# Tuning a minibinder against cob(I)alamin adenosyltransferase

The target was cob(I)alamin adenosyltransferase from Vibrionaceae, possibly just one domain: MKVILLHGLYMHGVVMMRLEKRLRGAGHEVLNLSYNTLKPDLVSIFSRMDDFVDGEETAIVAHSMGGVITRIYLENGSEMSTKINTVITLGTPHKGSKVAAFFKQVGIGDFMFQASGKFLLPENEPRWPKGSTLYSLAGDTRIGPAAVLVKGEKSDGTVLLEETKIEGMASHEVFPLTHIALIFSKQVSARILEILSQEQTTETT

The starting minibinder had 83 residues: MTPEELEEYERNLARMRELAPEIIKKRAEGKLDPEAPYDENDPLVQLLAEWQDLFEEAVDNPTYSPEQKAEFEEQFERVQKAL

Backbone model:
């Protein structure tokens, strides 16, 4: 089936290279969408997603901020966005990020996040759009700024485990991994492939 | 951890540390367009492929301690800052 890969902040699509290879090896048609995370042009990004979808059922696998962009696509995109039946997020701060909010305060966050900072701000009681099934995959290995800045809460080191939950999600699944390790873990990629296989077979009688 | 497992850990980490400056140098010599797809024939991408294989072997490895896995994370962050 068609699969779009969306990377997170401070990344290039090359970071998704191993996951892309696994998906293609399983017979999926993949768009590994690389975008400027400091100056994201959502009009351009959504147009590129629409062109790939082209009226066919499509899944999105998104890391971190890419999952927030995905929700915006579902809420504000063209009729092509209604073809997104399955979304799998890896360490996405669906409720926003307390760590990102902290870095924004000292001017480092303003320069680090620029036009993307608004996607990372805490959000009160967000809800996942109907019409697309969300599998939220998260890490709980606390290596990174969240381990220092937000003690006593489970996290992947960057995103709090609670931040990866959103009302309307179909599942919340936790791995013993850091924020970045979610992209590279064979346990995670195996689960992604399993989910995509299940969603395809449930579409047939 | 067995002596063989310790040797493997040290070898893999040493290789990632060796690759990091090569990747940083290649990135500085060229451009990685944030909106263009990567090219598998690019020498930079080939170095990243080997580096990512080493990282992938570490992230799921049950014989590595959390501290040992953190050393691999440090090498990832070092290269990520250059990308």
């Amino acid at each position: 089936m068609k699969v779009i890969l969306l990377h997170g902040l401070y990344m290039h699509g090359v970071v998704m290279m191993r996951l892309e290879k696994r998906l293609r090896g399983a017979g999926h048609e993949v768009l590994n969408l690389s975008y400027n995370t400091l100056k994201p042009d959502l009009v351009s990004i959504f147009s590129r997603m629409d062109d790939f979808v082209d009226g066919e059922e499509t899944a999105i696998v998104a890391h971190s901020m890419g999952g927030v962009i995905t929700r915006i696509y579902l809420e504000n995109g063209s009729e092509m966005s209604t073809k997104i039946n399955t979304v799998i997020t890896l360490g996405t701060p669906h409720k926003g990020s307390k760590v990102a909010a902290f870095f924004k305060q000292v001017g480092i966050g303003d320069f680090m996040f620029q036009a993307s900072g608004k996607f990372l701000l805490p959000e009160n009681e967000p809800r996942w759009p109907k019409g697309s099934t969300l599998y939220s995959l998260a890490g709980d290995t606390r290596i990174g700024p969240a381990a220092v800045l937000v003690k006593g809460e489970k996290s992947d080191g960057t995103v709090l485990l609670e931040e990866t939950k959103i009302e309307g999600m179909a599942s919340h699944e936790v791995f013993p991994l850091t924020h970045i390790a979610l992209i590279f873990s064979k346990q995670v990629s195996a689960r992604i492939l399993e989910i995509l296989s299940q969603e395809q077979t449930t579409e047939t009688t | 951890m067995t002596p063989e497992e310790l040797e493997e850990y040290e070898r893999n980490l040493a290789r990632m540390r060796e690759l990091a400056p090569e990747i940083i140098k290649k990135r500085a010599e060229g451009k990685l367009d944030p909106e263009a797809p990567y090219d598998e024939n690019d020498p930079l991408v080939q170095l990243l492929a080997e580096w990512q294989d080493l990282f992938e072997e570490a992230v799921d490895n049950p014989t590595y301690s959390p501290e040992q896995k953190a050393e691999f994370e440090e090498q990832f962050e070092r290269v990520q800052k250059a990308l």

The site centred on the target's hydrophobic Val14, Val15, Met17, Ile180 and Phe184, bordered by Arg18, Glu20, Arg22 and Lys186. The binder's second and third helices covered this patch, while its long loop met target His12 and Ser34 through Asn36.

All structures were modelled, and the effects on binding were computed from them rather than measured. Each mutant was made from the baseline, the best design so far, and compared with it.

## 1. Y38I and F76I

Binder Tyr38, in the loop, lay against target Val14 and Met17 and hydrogen-bonded to Glu20. Binder Phe76, in helix 3, touched target Ile180 and Phe184. The predicted loss was large, and the baseline stood. Ile38 reached only target Val14, and Ile76 only Ile180. The shorter side chains probably could not span the same surface, though neither change was isolated.

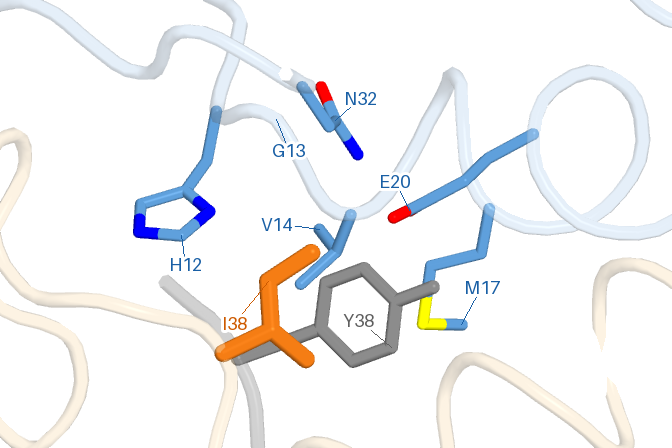
Y38I is shown with the old side chain gray, the new one orange, and target residues including Val14, Met17 and Glu20 blue. Throughout, dashed lines are the polar contacts of just the one model drawn; the text counts only contacts that most of the models share.

## 2. E35N and D53E

Binder Glu35, in the loop, touched target Tyr35 and made a backbone hydrogen bond to Arg48. Asp53, in binder helix 2, formed a salt bridge with target Arg18. The mutant came out ahead in the prediction and became the baseline. Asn35 kept the Arg48 bond and added one to the backbone of target Asn36. Glu53 rested against Arg18, whose salt bridge passed to binder Glu56. Either rearrangement could have supplied the gain.

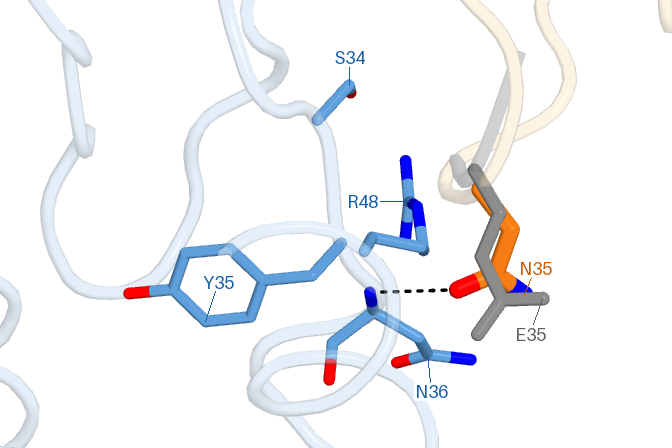
E35N is shown beside target Ser34, Tyr35, Asn36 and Arg48.

## 3. Y38I and E53D

Binder Tyr38 spanned target Val14, Met17 and Glu20, and binder Glu53 lay against target Arg18. Predicted binding was much weaker, so neither change was kept. Asp53 regained its salt bridge, but Ile38 lost Glu20, and the loop lost backbone hydrogen bonds to target His12, Ser34 and Tyr35. Both mutants carrying Y38I fell far behind, suggesting that the tyrosine helped seat the loop.

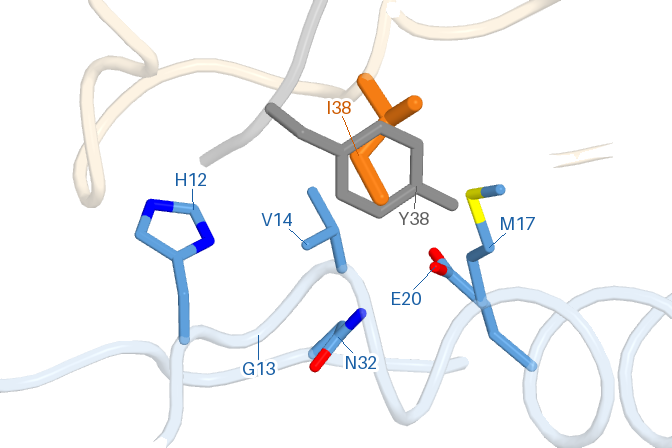
Y38I appears with target His12, Val14, Met17 and Glu20.

## 4. A36T and A49L

Ala36, in the binder loop, bonded through its backbone to target His12, while Ala49, in helix 2, only grazed target Met17 and Arg18. The predicted effect was negative, and the pair was dropped. Thr36 kept the bond and Leu49 reached target Met17 and Lys21, but binder Val45 and Glu56 lost some packing. The added bulk may have disturbed the fit nearby.

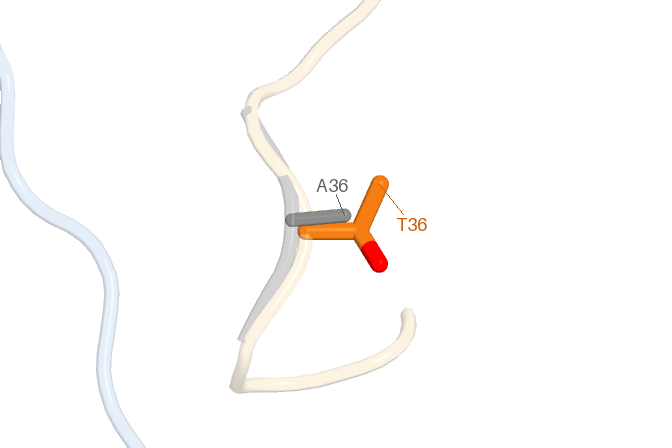
A36T is shown with no target residue close enough to draw.

## 5. A49V and D60N

Binder Ala49 sat at the fringe of target Met17 and Arg18. Farther along helix 2, Asp60 hydrogen-bonded to target Ser185 and the Lys186 backbone. The changes were predicted to be tolerated, without displacing the baseline. Val49 touched Met17, and Asn60 bonded to the backbones of target Phe184 and Lys186. Binder Val45 lost its contacts with target Val14 and Met17, so gains and losses may have cancelled.

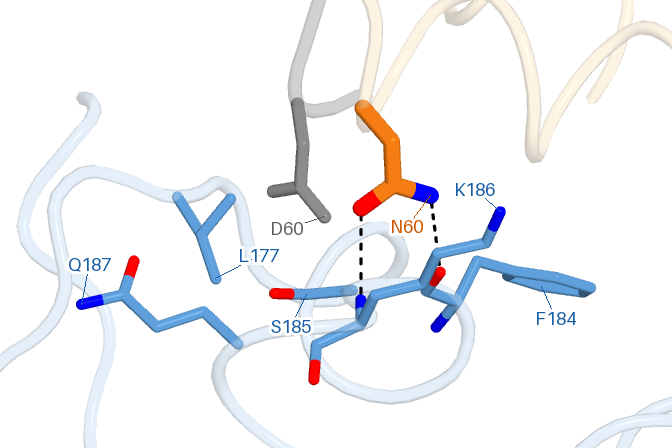
D60N is shown near target Phe184, Ser185, Lys186 and Gln187.

## 6. Q52F and E53D

Gln52, in binder helix 2, hydrogen-bonded to the target's Val14 backbone and touched Arg18 and Phe184. Its neighbour Glu53 also touched Arg18. Predicted binding was essentially unchanged, and the baseline stayed. Phe52 contacted target Val14, Val15, Arg18 and Phe184, while Asp53 formed a salt bridge to Arg18. Broader packing may have offset the lost hydrogen bond or a cost of restoring aspartate.

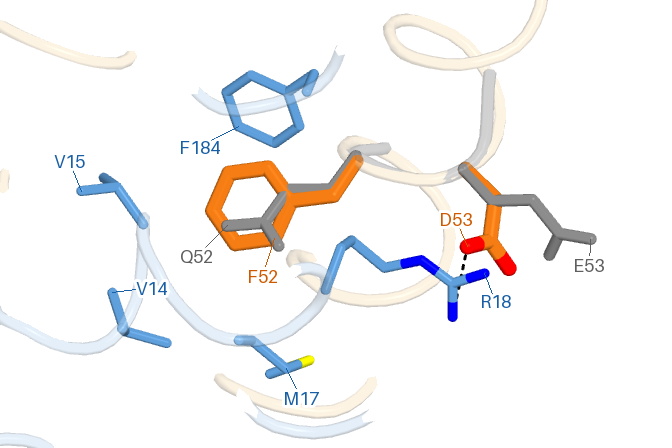
Q52F and E53D appear with target Val14, Val15, Met17, Arg18 and Phe184.

## 7. E56Y and D60S

In binder helix 2, Glu56 made a salt bridge with target Arg18 and touched Phe184 and Lys186, while Asp60 bonded to target Ser185 and Lys186. This pair was predicted to be damaging and was discarded. Tyr56 kept the packing but offered Arg18 a hydrogen bond instead of a charge, and Ser60 merely touched Lys186. Removing two acids beside a basic rim probably hurt, as may serine's short reach.

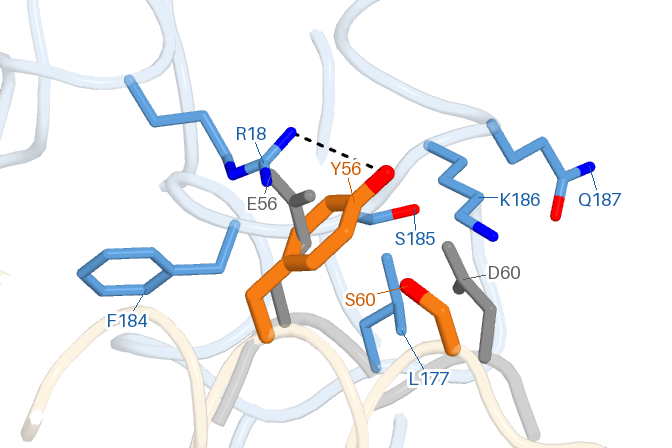
E56Y and D60S are shown with target Arg18, Phe184, Ser185 and Lys186.

## 8. F55L and D60H

Phe55, in binder helix 2, covered target Ile180 and Phe184, and binder Asp60 bonded to target Ser185 and Lys186. The mutant came out behind in the prediction and was set aside. Leu55 retained only Phe184. His60 kept the Lys186 backbone bond but lost the bond to Ser185. Thinner hydrophobic cover, poorer hydrogen bonding or both could have been responsible.

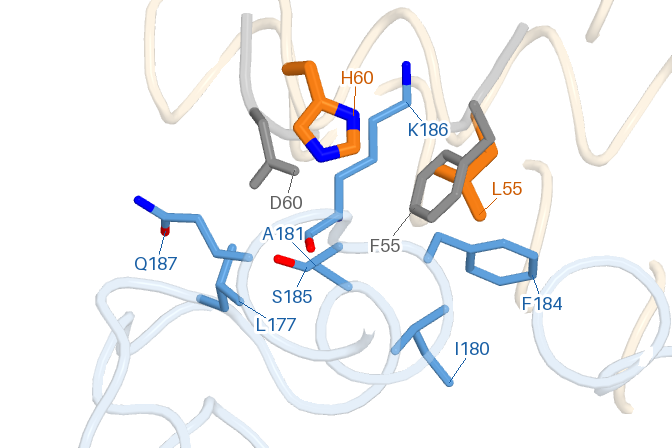
F55L and D60H appear beside target Ile180, Phe184, Ser185 and Lys186.

## 9. E73S and F76I

In binder helix 3, Glu73 hydrogen-bonded to target Thr178, and Phe76 lay on target Ile180 and Phe184. A predicted loss left the baseline in place. Ser73 made no lasting contact, Ile76 touched only Ile180, and binder Phe55 lost its own contact with that residue. Both replacements seemed too short to preserve this side of the interface.

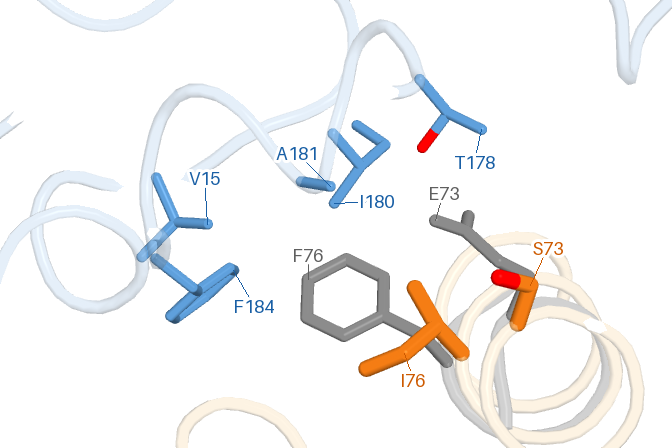
E73S and F76I are shown near target Thr178, Ile180 and Phe184.

## 10. Q52L and D60N

Binder Gln52 bonded to the target's Val14 backbone and touched Arg18 and Phe184, while binder Asp60 bonded to target Ser185 and Lys186. Predicted binding was stronger, and both changes entered the baseline. Leu52 nestled among target Val14, Val15, Met17 and Phe184. Asn60, whose amide can donate as well as accept hydrogen bonds, engaged the target's Phe184 and Lys186 backbones.

Leucine plausibly suited this hydrophobic spot better than glutamine. D60N had brought no gain alongside A49V, which pointed toward Q52L, but neither change was tested alone.

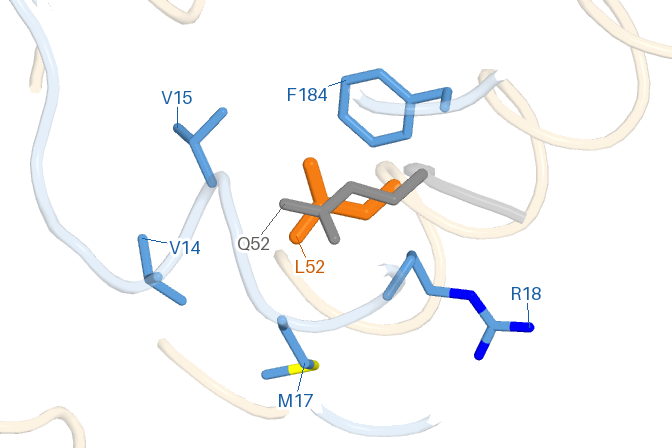
Q52L is shown among target Val14, Val15, Met17, Arg18 and Phe184.

## 11. P34E and F76V

Pro34, in the binder loop, made backbone hydrogen bonds to target Ser34 and Tyr35 and touched Asn36. Binder Phe76 now covered target Val15, Ile180 and Phe184. The predicted effect was negative, so the baseline held. Glu34 preserved proline's contacts, whereas Val76 reached only Ile180. Lost aromatic packing was the likelier cause, consistent with the F76I mutants, although a more flexible loop could also have contributed.

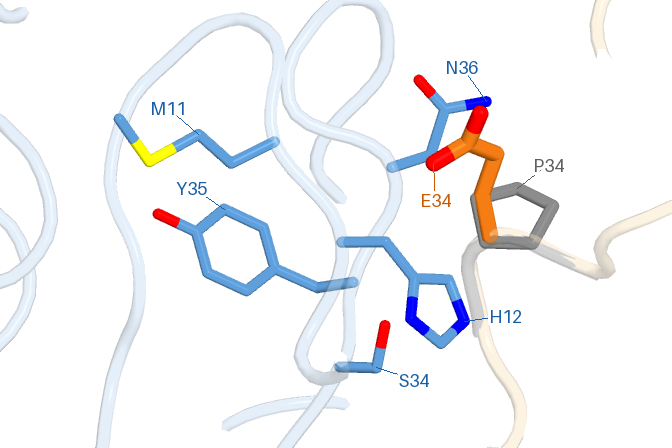
P34E appears with target His12, Ser34, Tyr35 and Asn36.

## 12. P66L and Q80I

In binder helix 3, Pro66 had no regular partner on the target, and Gln80 hydrogen-bonded to the target's Tyr10 backbone. The mutant came out level in the prediction and was not adopted. Leu66 reached target Ile143, and binder Lys81 met target Tyr10, but Ile80 only brushed Tyr10 and Val15. New peripheral packing may have balanced the missing bond.

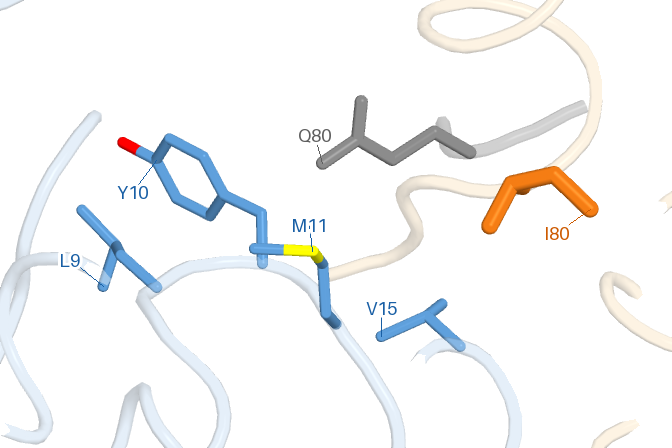
Q80I is shown near target Leu9, Tyr10, Met11 and Val15.

## 13. L48I and Q80I

Leu48, in binder helix 2, touched target Val14, and binder Gln80 bonded to target Tyr10. These changes were predicted to be tolerated but were not carried forward. Ile48 kept the Val14 contact, and Ile80 settled against target Val15. The Tyr10 hydrogen bond again appeared replaceable.

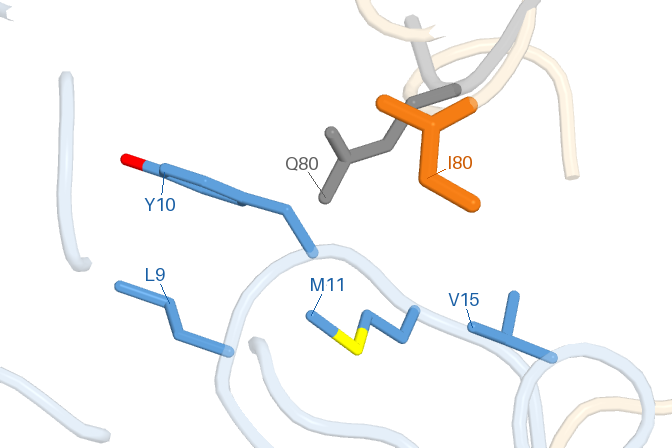
Q80I appears beside target Tyr10, Met11 and Val15.

## 14. E10K and N61D

Neither binder Glu10, in helix 1, nor binder Asn61, in the loop after helix 2, consistently touched the target. The predicted effect was neutral, leaving the baseline as it was. The replacements also stayed clear of the target, which probably explained why their charges mattered little.

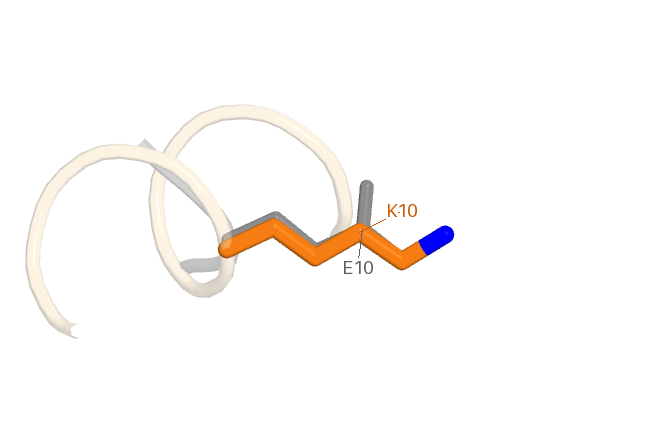
E10K is shown with no target residue near enough to include.

## 15. G30V and K69F

The binder's loop residue Gly30 and helix 3 residue Lys69 both lacked persistent target contacts. Predicted binding stayed about the same, and neither change was retained. Val30 remained outside the interface, and Phe69 only skimmed target Thr178 and Ala181, apparently too lightly to help.

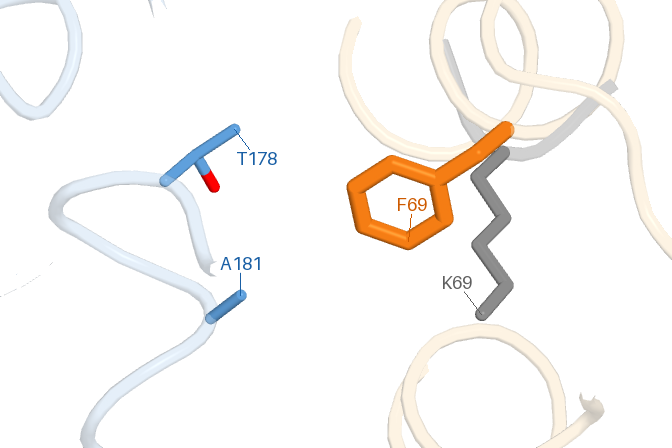
K69F is shown with target Thr178 and Ala181.

## The final design and what the target wanted

The best design was mutant 10, which carried E35N, Q52L, D53E and D60N: MTPEELEEYERNLARMRELAPEIIKKRAEGKLDPNAPYDENDPLVQLLAEWLELFEEAVNNPTYSPEQKAEFEEQFERVQKAL

It came out ahead of the start in the prediction, with a confidently modelled interface.

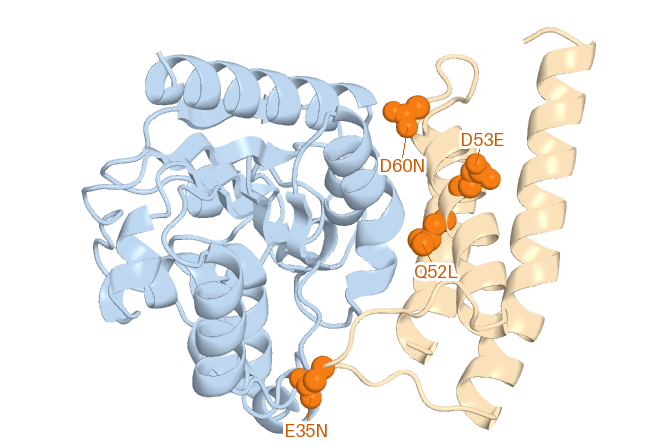
The final complex has the target in pale blue and the binder in pale orange, with side chains that differ from the start as orange spheres.

The predictions favored broad hydrophobic cover over target Val14, Val15, Met17, Ile180 and Phe184, supplied by leucine at binder position 52 and aromatic rings at 38, 55 and 76. Around this core they favored polar partners: binder Tyr38 for target Glu20, Glu56 for target Arg18 and Arg22, Glu73 for target Thr178, and asparagines at binder positions 35 and 60 for the target's backbone. The binder loop added backbone hydrogen bonds along one edge.

Because changes came in pairs, these assignments remained inferences. The predictions argued most strongly against replacing binder Tyr38 with isoleucine, and also against shrinking Phe55 or Phe76, stripping the acids facing the basic rim without replacing their bonds, or enlarging positions 36 and 49 together. Changes outside the interface or at its fringe brought no predicted gain on their own.